Engineer: The target is a putative cold shock protein from Piroplasmida, possibly just one domain of it. Its sequence is: MTRLNGVCKWFNNKKGYGFITLENGEDVFVHQSEIYADGFRSLHENEKVELEVIMDNNRKKAIHVTGPNGTHVTGTNSHYGRNDNDKFNDGYNRY

The starting antibody Fv, numbered sequentially along each chain, is: VH: EVQLVESGGDLVKPGGSLKLSCAASGFTSSNGLSSWVRQTPDKRLEWVATINSDGSSTYYPDTVKGRFTISRDNAKNTLYLQMSSLKSEDTAMYYCTREGVDESGIDLAMVYWGQGTSVTVSS VL: NIMMTQSPSSLAVSAGEKVTMNCKSSQSLLNKNLKIYELAWYQQKPGQSPKLLIYWNSIRASGVPDRFTGSGSGTDFTLTISSVQTEDLAVYYCHQDVSEDSETFGGGTKLEIK

Modelled complex:
Amino acid sequence: MTRLNGVCKWFNNKKGYGFITLENGEDVFVHQSEIYADGFRSLHENEKVELEVIMDNNRKKAIHVTGPNGTHVTGTNSHYGRNDNDKFNDGYNRY
Amino acid sequence: EVQLVESGGDLVKPGGSLKLSCAASGFTSSNGLSSWVRQTPDKRLEWVATINSDGSSTYYPDTVKGRFTISRDNAKNTLYLQMSSLKSEDTAMYYCTREGVDESGIDLAMVYWGQGTSVTVSS
Amino acid sequence: NIMMTQSPSSLAVSAGEKVTMNCKSSQSLLNKNLKIYELAWYQQKPGQSPKLLIYWNSIRASGVPDRFTGSGSGTDFTLTISSVQTEDLAVYYCHQDVSEDSETFGGGTKLEIK
């Protein structure tokens, strides 16, 4: 398995999935079950990650998603999803 | 057979509290978001609360935030809605729902609905 | 918050006729990465709970007859019933789940059968 570097493009805490942009510019689907976190499995926008890619249901999927050097990801550490201050959230990255 | 059954709806006075329950049966997993959706007397549907499968995150619209708390007990297969500071505009039929998900974990929509429990907030 | 507007608010048709009802959102419901619209249609018959008809704009839920078709794009969505049956008497709601902070239903379209 080849470890790749990427950056979280967006992650929906409520739905538990998002997308990571690889160094080659490709966007890859990530589900919270593949996130190595201390606590709530999430990613924050622009968070740097390392990952591997597989094919799952005709879609590239990130697996074994960690922070740099195999560390826990940072994430949002939130029980309520996005902060209310994110009402000015710029959704164009994913929508 | 998959079932969601709500209970605990009642007549309460403004400012009162009420706890709703939703018993789930026949599900093979707890996957998918669980929600409360209410239907007001004018037949409008309003989302009220959502909780993820392990209970680690919860979500509310501004209209109920701070007054309502969704929770779950996976050992009992039961979803709860604790309501406080009730207002006349909270009068509604309250439905418990659960989303379907595909093999990748992407949400489909609210596939499962209970029959509802009625809450009336009136002086 | 994403506003959902349905039209018409009610209509009546004879059995066998084609019916079209509309749902408009205040912003796009397209998830560009998944290439899906996060838009669903629900049917509520008198005295019953809502029932999922269509998810991702165009996919029929299990057991939904093929006379029901979801279509549209961007902010404009349509539910079509190709040949209305008497059991289709219901209120129809569209629903969006794009926003992490909210979900919104349209106001409903009441379908009556003459």

What is the site like?

Analyst: It is largely a face of strands bearing the target's aromatic Trp10, Tyr17, Phe19 and Phe29. Around them lie Lys9, Lys14, Lys15, Arg59 and Lys61, along with Asp27 and Asp56. I label binder residues VH or VL; the rest belong to the target. All structures and outcomes here are model predictions, untested by experiment.

Engineer: What does VL asparagine 33 to aspartate do, in CDR-L1?

Analyst: It is predicted to improve binding. The asparagine hydrogen-bonds to Lys9, Trp10 and Asp27. Aspartate keeps the Trp10 bond and forms a salt bridge with Lys9, which apparently outweighs repulsion from nearby Asp27. This becomes the parent sequence.

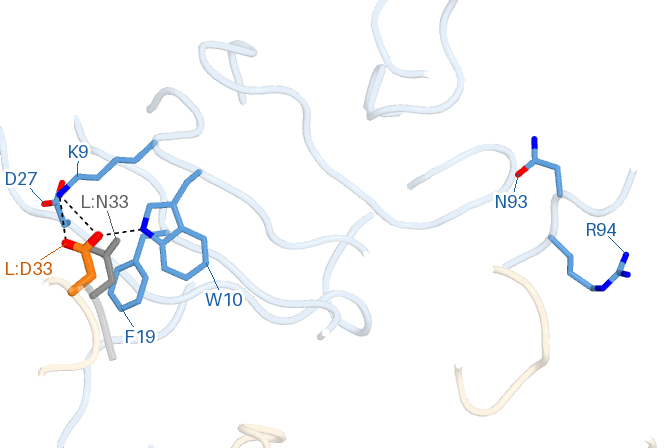
VL asparagine 33 to aspartate near Lys9, Trp10, Phe19 and Asp27, with the old side chain gray, the new one orange and target residues blue. Only one of the repeated predictions is pictured each time, with dashes for its possible hydrogen bonds; some don't hold up in repeat predictions, and the text doesn't count them.

Engineer: What about VH leucine 33 to methionine, VH aspartate 54 to glutamate and VL glutamate 100 to leucine?

Analyst: Predicted affinity holds level, so the parent sequence stays. VH Met33 reaches Lys15 as well as Lys14, and VH Glu54 gains a hydrogen bond to Gln32 and a salt bridge with Arg41. VL Leu100 loses glutamate's hydrogen bonds to the Asn13 and Lys14 backbone. Gains and losses may cancel.

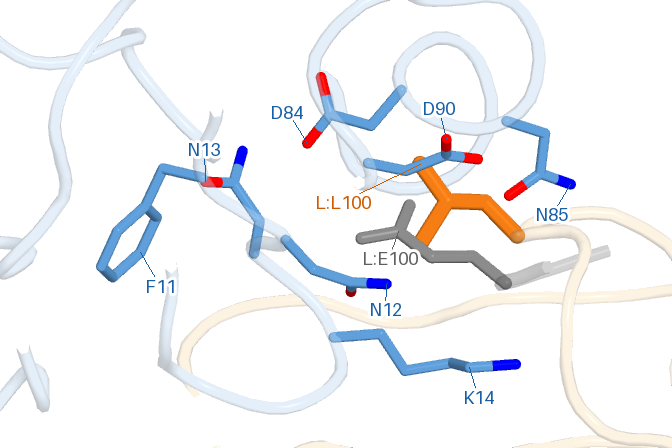
VL glutamate 100 to leucine near Asn12, Asn13, Lys14 and Asp90.

Engineer: And VH aspartate 107 to proline, VL aspartate 33 to asparagine and VL glutamate 100 to glutamine?

Analyst: That is a far poorer predicted binder. VH 107 gives up its Lys15 salt bridge and Tyr17 hydrogen bond, VL 33 its Lys9 bridge, and VL 100 its bonds to the target backbone. The binder also moves. Removing this much negative charge beside lysines plausibly hurts, though no edit is isolated.

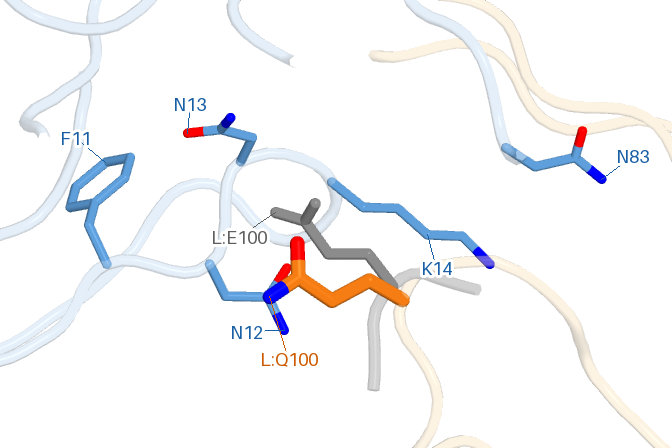
VL glutamate 100 to glutamine near Asn12, Asn13 and Lys14.

Engineer: How do VH serine 56 to tryptophan, tyrosine 59 to lysine and isoleucine 106 to phenylalanine fare?

Analyst: They are computed to be strongly unfavorable. The new rings touch more of the target, with VH Trp56 reaching Arg82 and VH Phe106 reaching Arg59, but the binder is displaced. VH Lys59 loses tyrosine's hydrogen bond to the Lys14 backbone and puts positive charge beside that lysine. Either bulk or charge could be responsible.

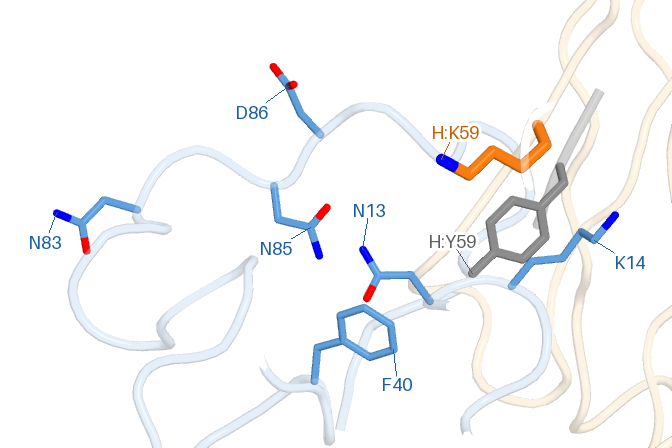
VH tyrosine 59 to lysine near Asn13, Lys14 and Asn85.

Engineer: What happens with VH leucine 33 to valine, serine 104 to aspartate and aspartate 107 to leucine?

Analyst: Predicted affinity rises, and all of them enter the parent sequence. In CDR-H3, VH Asp104 trades serine's hydrogen bond to Asp56 for one to Asn57 and salt bridges with Arg59 and Lys61, despite Asp56's nearby charge. VH Leu107 loses the Lys15 bridge but lies against Lys15 and Tyr17, bonding to Tyr17 through its backbone. VH Val33 only grazes Lys14. The new bridges and nonpolar packing are plausible causes, but their shares are unknown.

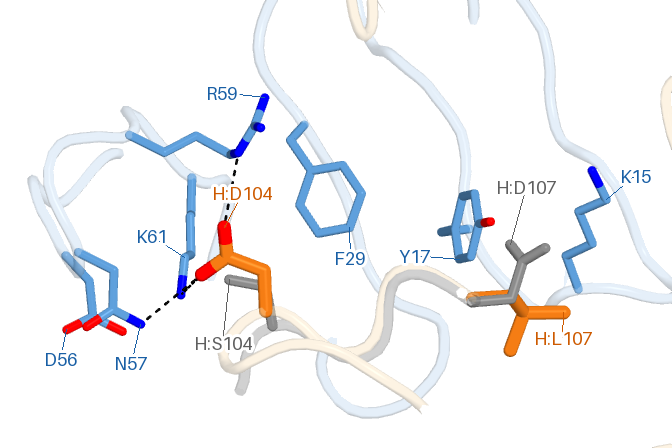
VH serine 104 to aspartate and aspartate 107 to leucine, with Lys15, Tyr17, Asn57, Arg59 and Lys61.

Engineer: What about VH isoleucine 106 to valine alone?

Analyst: Predicted binding is essentially unchanged, and the parent sequence stands. Both side chains rest against Tyr17 and Phe29, so the extra carbon seems dispensable.

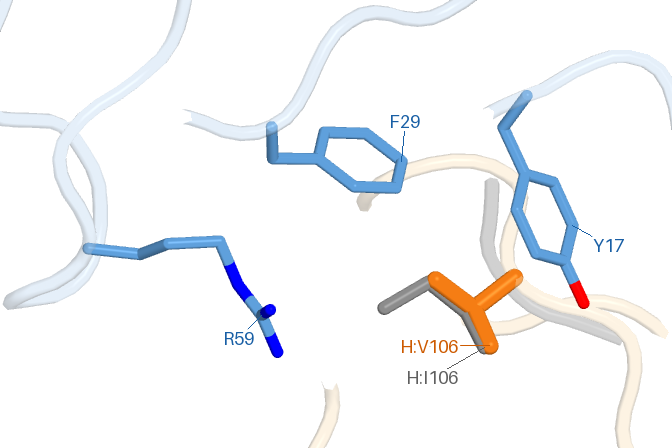
VH isoleucine 106 to valine beside Tyr17, Phe29 and Arg59.

Engineer: Take VH aspartate 104 to serine, VL aspartate 33 to asparagine and VL glutamate 100 to leucine.

Analyst: This trial is predicted to diminish binding. Hydrogen bonds replace the salt bridges to Lys9, Arg59 and Lys61, and VL Leu100 exchanges bonds to the target backbone for contact with Phe88 and Asp90. That leucine also appears in an earlier neutral trial, so the lost bridges are the likelier cause.

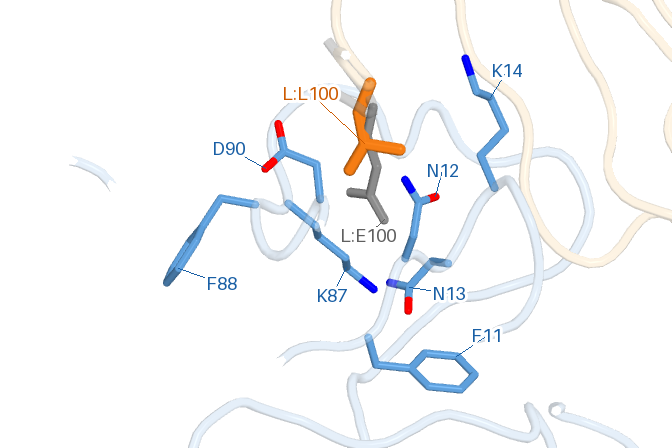
VL glutamate 100 to leucine near Asn12, Lys14, Phe88 and Asp90.

Engineer: And VH aspartate 104 to serine, VH leucine 107 to aspartate and VL aspartate 33 to asparagine?

Analyst: Predicted affinity falls sharply. The same bridges disappear, and VH Asp107 regains its Lys15 bridge while no longer packing against Tyr17. The steeper drop hints that leucine suits VH 107 better than aspartate, although this trial and the previous one also differ at VL 100.

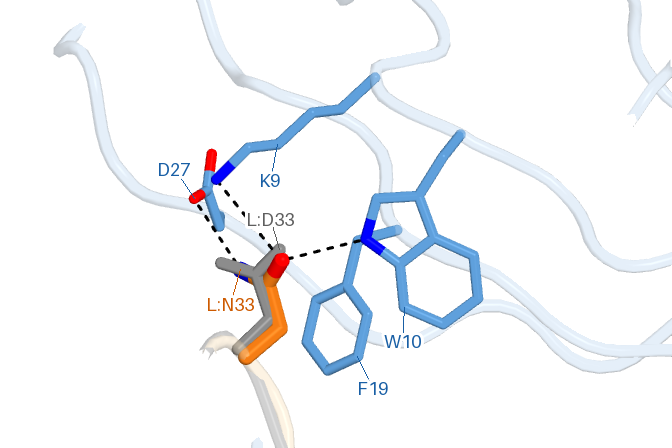
VL aspartate 33 to asparagine beside Lys9, Trp10, Phe19 and Asp27.

Engineer: What comes of VH serine 56 to isoleucine, VL serine 99 to glutamate and VL glutamate 100 to aspartate?

Analyst: They are computed to be neutral and are not kept. The binder settles differently, VH Ile56 adds contact with His79, and VL Glu99 pairs with Arg82 and Arg94. The shorter VL Asp100 loses the bonds to the Asn13 and Lys14 backbone, perhaps offsetting those gains.

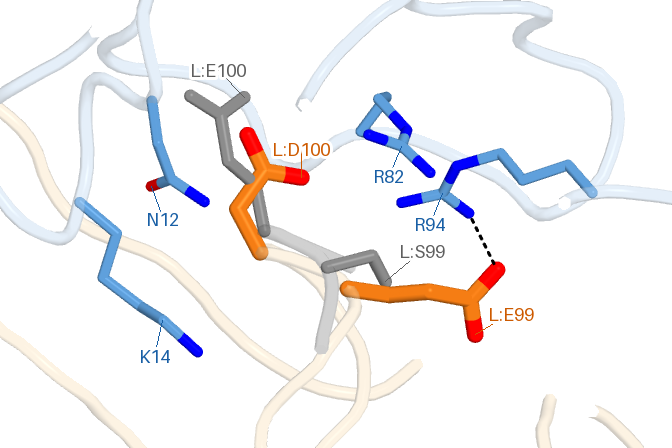
VL serine 99 to glutamate and glutamate 100 to aspartate near Asn12, Lys14, Arg82 and Arg94, with the old binder overlaid on the new pose.

Engineer: What about VL aspartate 97 to glutamate, in CDR-L3?

Analyst: It is a comparable predicted binder, so the parent sequence remains. The Lys14 salt bridge goes, while the backbone hydrogen bond to Lys15 persists. VL Glu100 adds a bond to Lys14 through its own backbone, which may compensate.

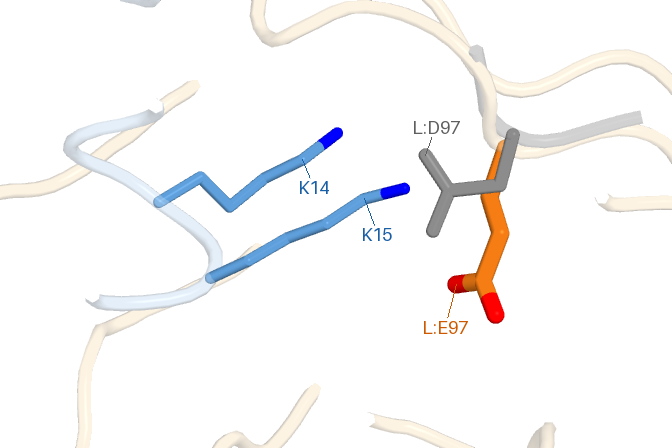
VL aspartate 97 to glutamate beside Lys14 and Lys15.

Engineer: How about VH threonine 58 to lysine, VH glycine 105 to asparagine and VL leucine 34 to isoleucine?

Analyst: Together they are predicted to impair binding severely. The binder repositions, and VL Ile34 keeps Phe19 but leaves Phe29 for Trp10 and Tyr17. VH Asn105 presses against His31, which glycine only brushes, while VH Lys58 remains peripheral. Altered shape over the aromatic face may be responsible.

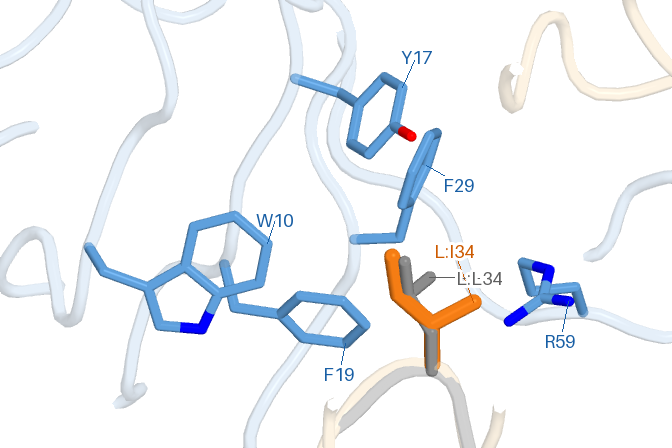
VL leucine 34 to isoleucine among Trp10, Tyr17, Phe19 and Phe29.

Engineer: And VH glycine 55 to leucine, in CDR-H2?

Analyst: Predicted affinity hardly moves, and the edit is left behind. Neither residue makes lasting contact with the target, which probably explains it.

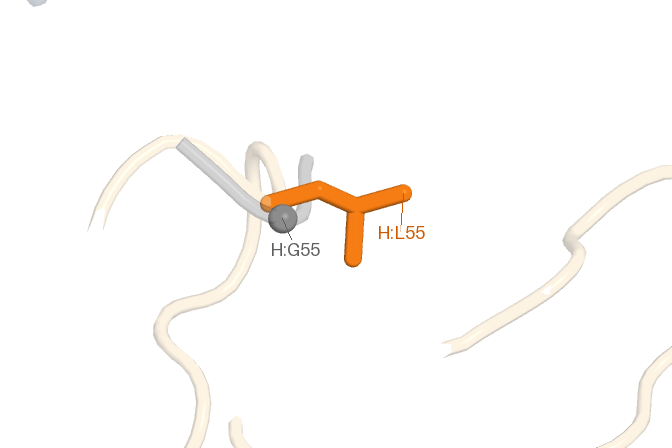
VH glycine 55 to leucine, with no target residue near enough to draw.

Engineer: What do VH leucine 107 to methionine, VL aspartate 33 to methionine and VL aspartate 101 to asparagine give?

Analyst: A much poorer predicted binder. VH Met107 keeps Lys15 but loses Tyr17. VL Met33 still touches Lys9 and Phe19, without the salt bridge or the Trp10 hydrogen bond. VL Asn101 merely skims Tyr80, so the methionines are the likelier cause.

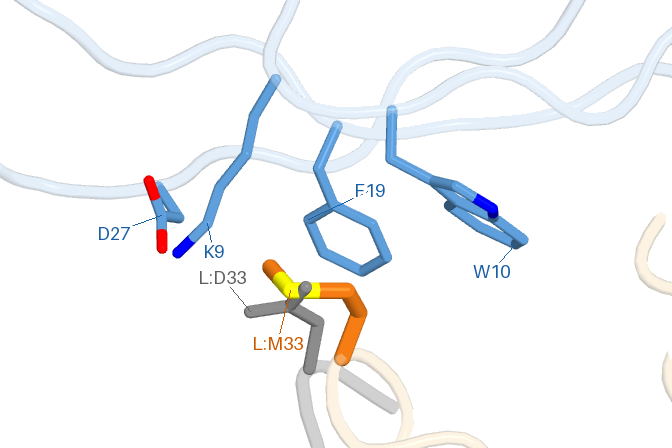
VL aspartate 33 to methionine beside Lys9, Trp10, Phe19 and Asp27.

Engineer: Consider VL aspartate 33 to asparagine, leucine 34 to phenylalanine and isoleucine 59 to arginine.

Analyst: These are computed to be highly unfavorable. The complex cannot be placed reliably, so new contacts offer no explanation. In the parent sequence, VL Asp33 pairs with Lys9, VL Leu34 meets Phe19 and Phe29, and VL Ile59 stays clear of the target.

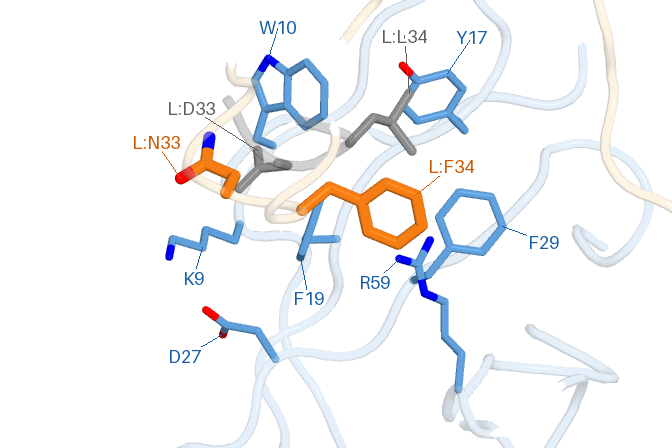
VL aspartate 33 to asparagine and leucine 34 to phenylalanine near Lys9, Trp10, Phe19 and Phe29.

Engineer: What about VH serine 56 to alanine, VH leucine 107 to glycine and VL aspartate 97 to glutamate?

Analyst: Predicted affinity falls. VH Ala56 keeps the Phe40 contact, and VL Glu97, neutral alone, pairs with Lys15 instead of Lys14. VH Gly107 has no side chain to lay against Lys15 and Tyr17, making it the main suspect.

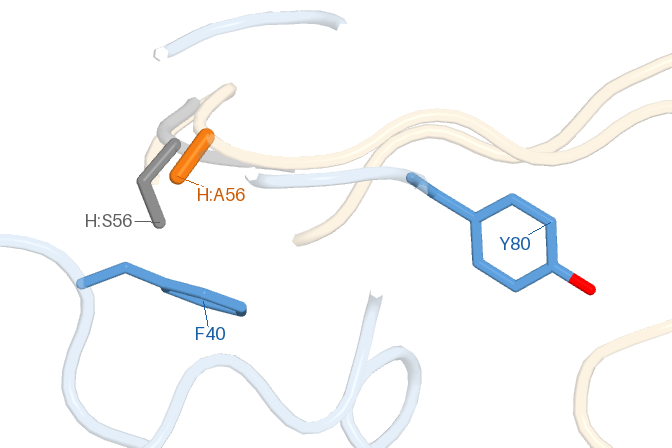
VH serine 56 to alanine near Phe40 and Tyr80.

Engineer: And VH threonine 58 to glutamate?

Analyst: It is computed to make little difference, so the parent sequence holds. The binder's placement changes, but glutamate, like threonine, only grazes Arg82 and forms no salt bridge.

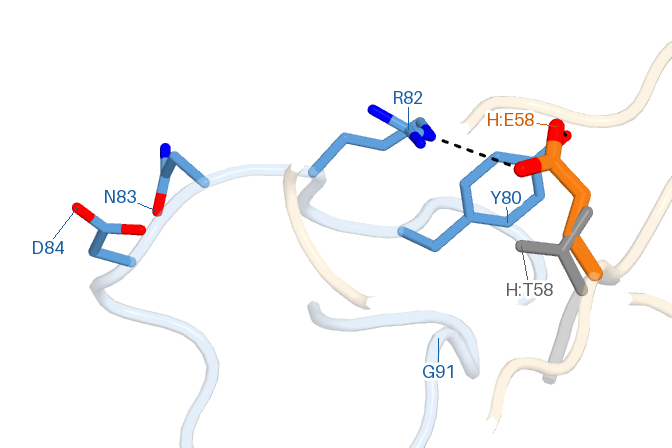
VH threonine 58 to glutamate near Tyr80 and Arg82.

Engineer: What does VL aspartate 97 to tyrosine do?

Analyst: Predicted binding stays about level, and the edit is not adopted. The Lys14 bridge is lost, but the backbone bond to Lys15 survives, and VL Val98 and VL Glu100 add backbone bonds nearby. As with glutamate, the main chain seems to matter more than the side chain.

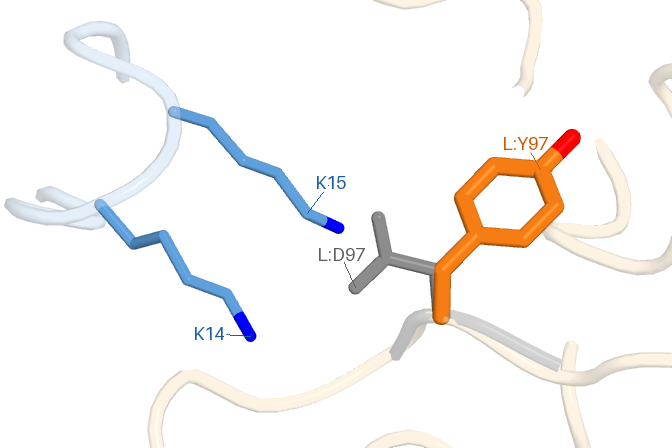
VL aspartate 97 to tyrosine beside Lys14 and Lys15.

Engineer: Which design comes out best overall?

Analyst: The one carrying VL asparagine 33 to aspartate with VH leucine 33 to valine, serine 104 to aspartate and aspartate 107 to leucine. It is a far better predicted binder than the start, with a confidently modelled interface. Its sequence is: VH: EVQLVESGGDLVKPGGSLKLSCAASGFTSSNGVSSWVRQTPDKRLEWVATINSDGSSTYYPDTVKGRFTISRDNAKNTLYLQMSSLKSEDTAMYYCTREGVDEDGILLAMVYWGQGTSVTVSS VL: NIMMTQSPSSLAVSAGEKVTMNCKSSQSLLNKDLKIYELAWYQQKPGQSPKLLIYWNSIRASGVPDRFTGSGSGTDFTLTISSVQTEDLAVYYCHQDVSEDSETFGGGTKLEIK

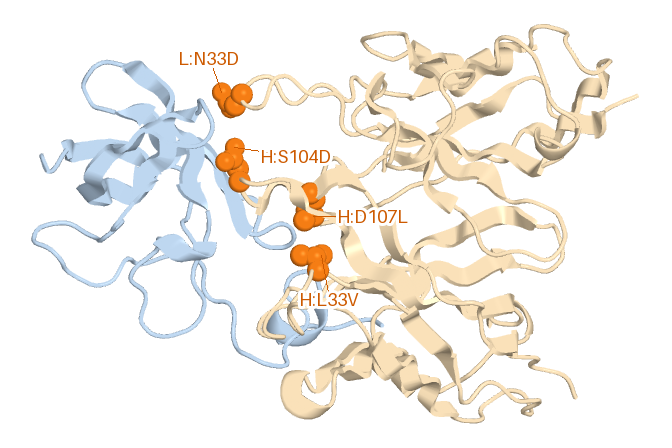
The final complex, with the target pale blue, the binder pale orange and side chains that differ from the start as orange spheres.

Engineer: So what does this target want from a binder?

Analyst: The predictions favor well-placed acids around a nonpolar center. Aspartate at VL 33 pairs with Lys9, the only gain traced to a single edit, and aspartate at VH 104 meets Arg59 and Lys61. The aromatic face appears to suit aliphatic side chains: leucine at VH 107 and VL 34, and isoleucine or valine at VH 106. VH Tyr59 and VL Glu100 hydrogen-bond to the backbone of the Lys14 loop, while VL 97, VH 55 and VH 58 tolerate the single edits tried.

The predictions argue against neutralizing those aspartates or replacing VH Leu107. They also discourage larger rings over the aromatic face and added positive charge, though those edits appear only in combinations. Extra salt bridges at the rim bring no net predicted gain in the trials that also remove VL Glu100's bonds to the target backbone.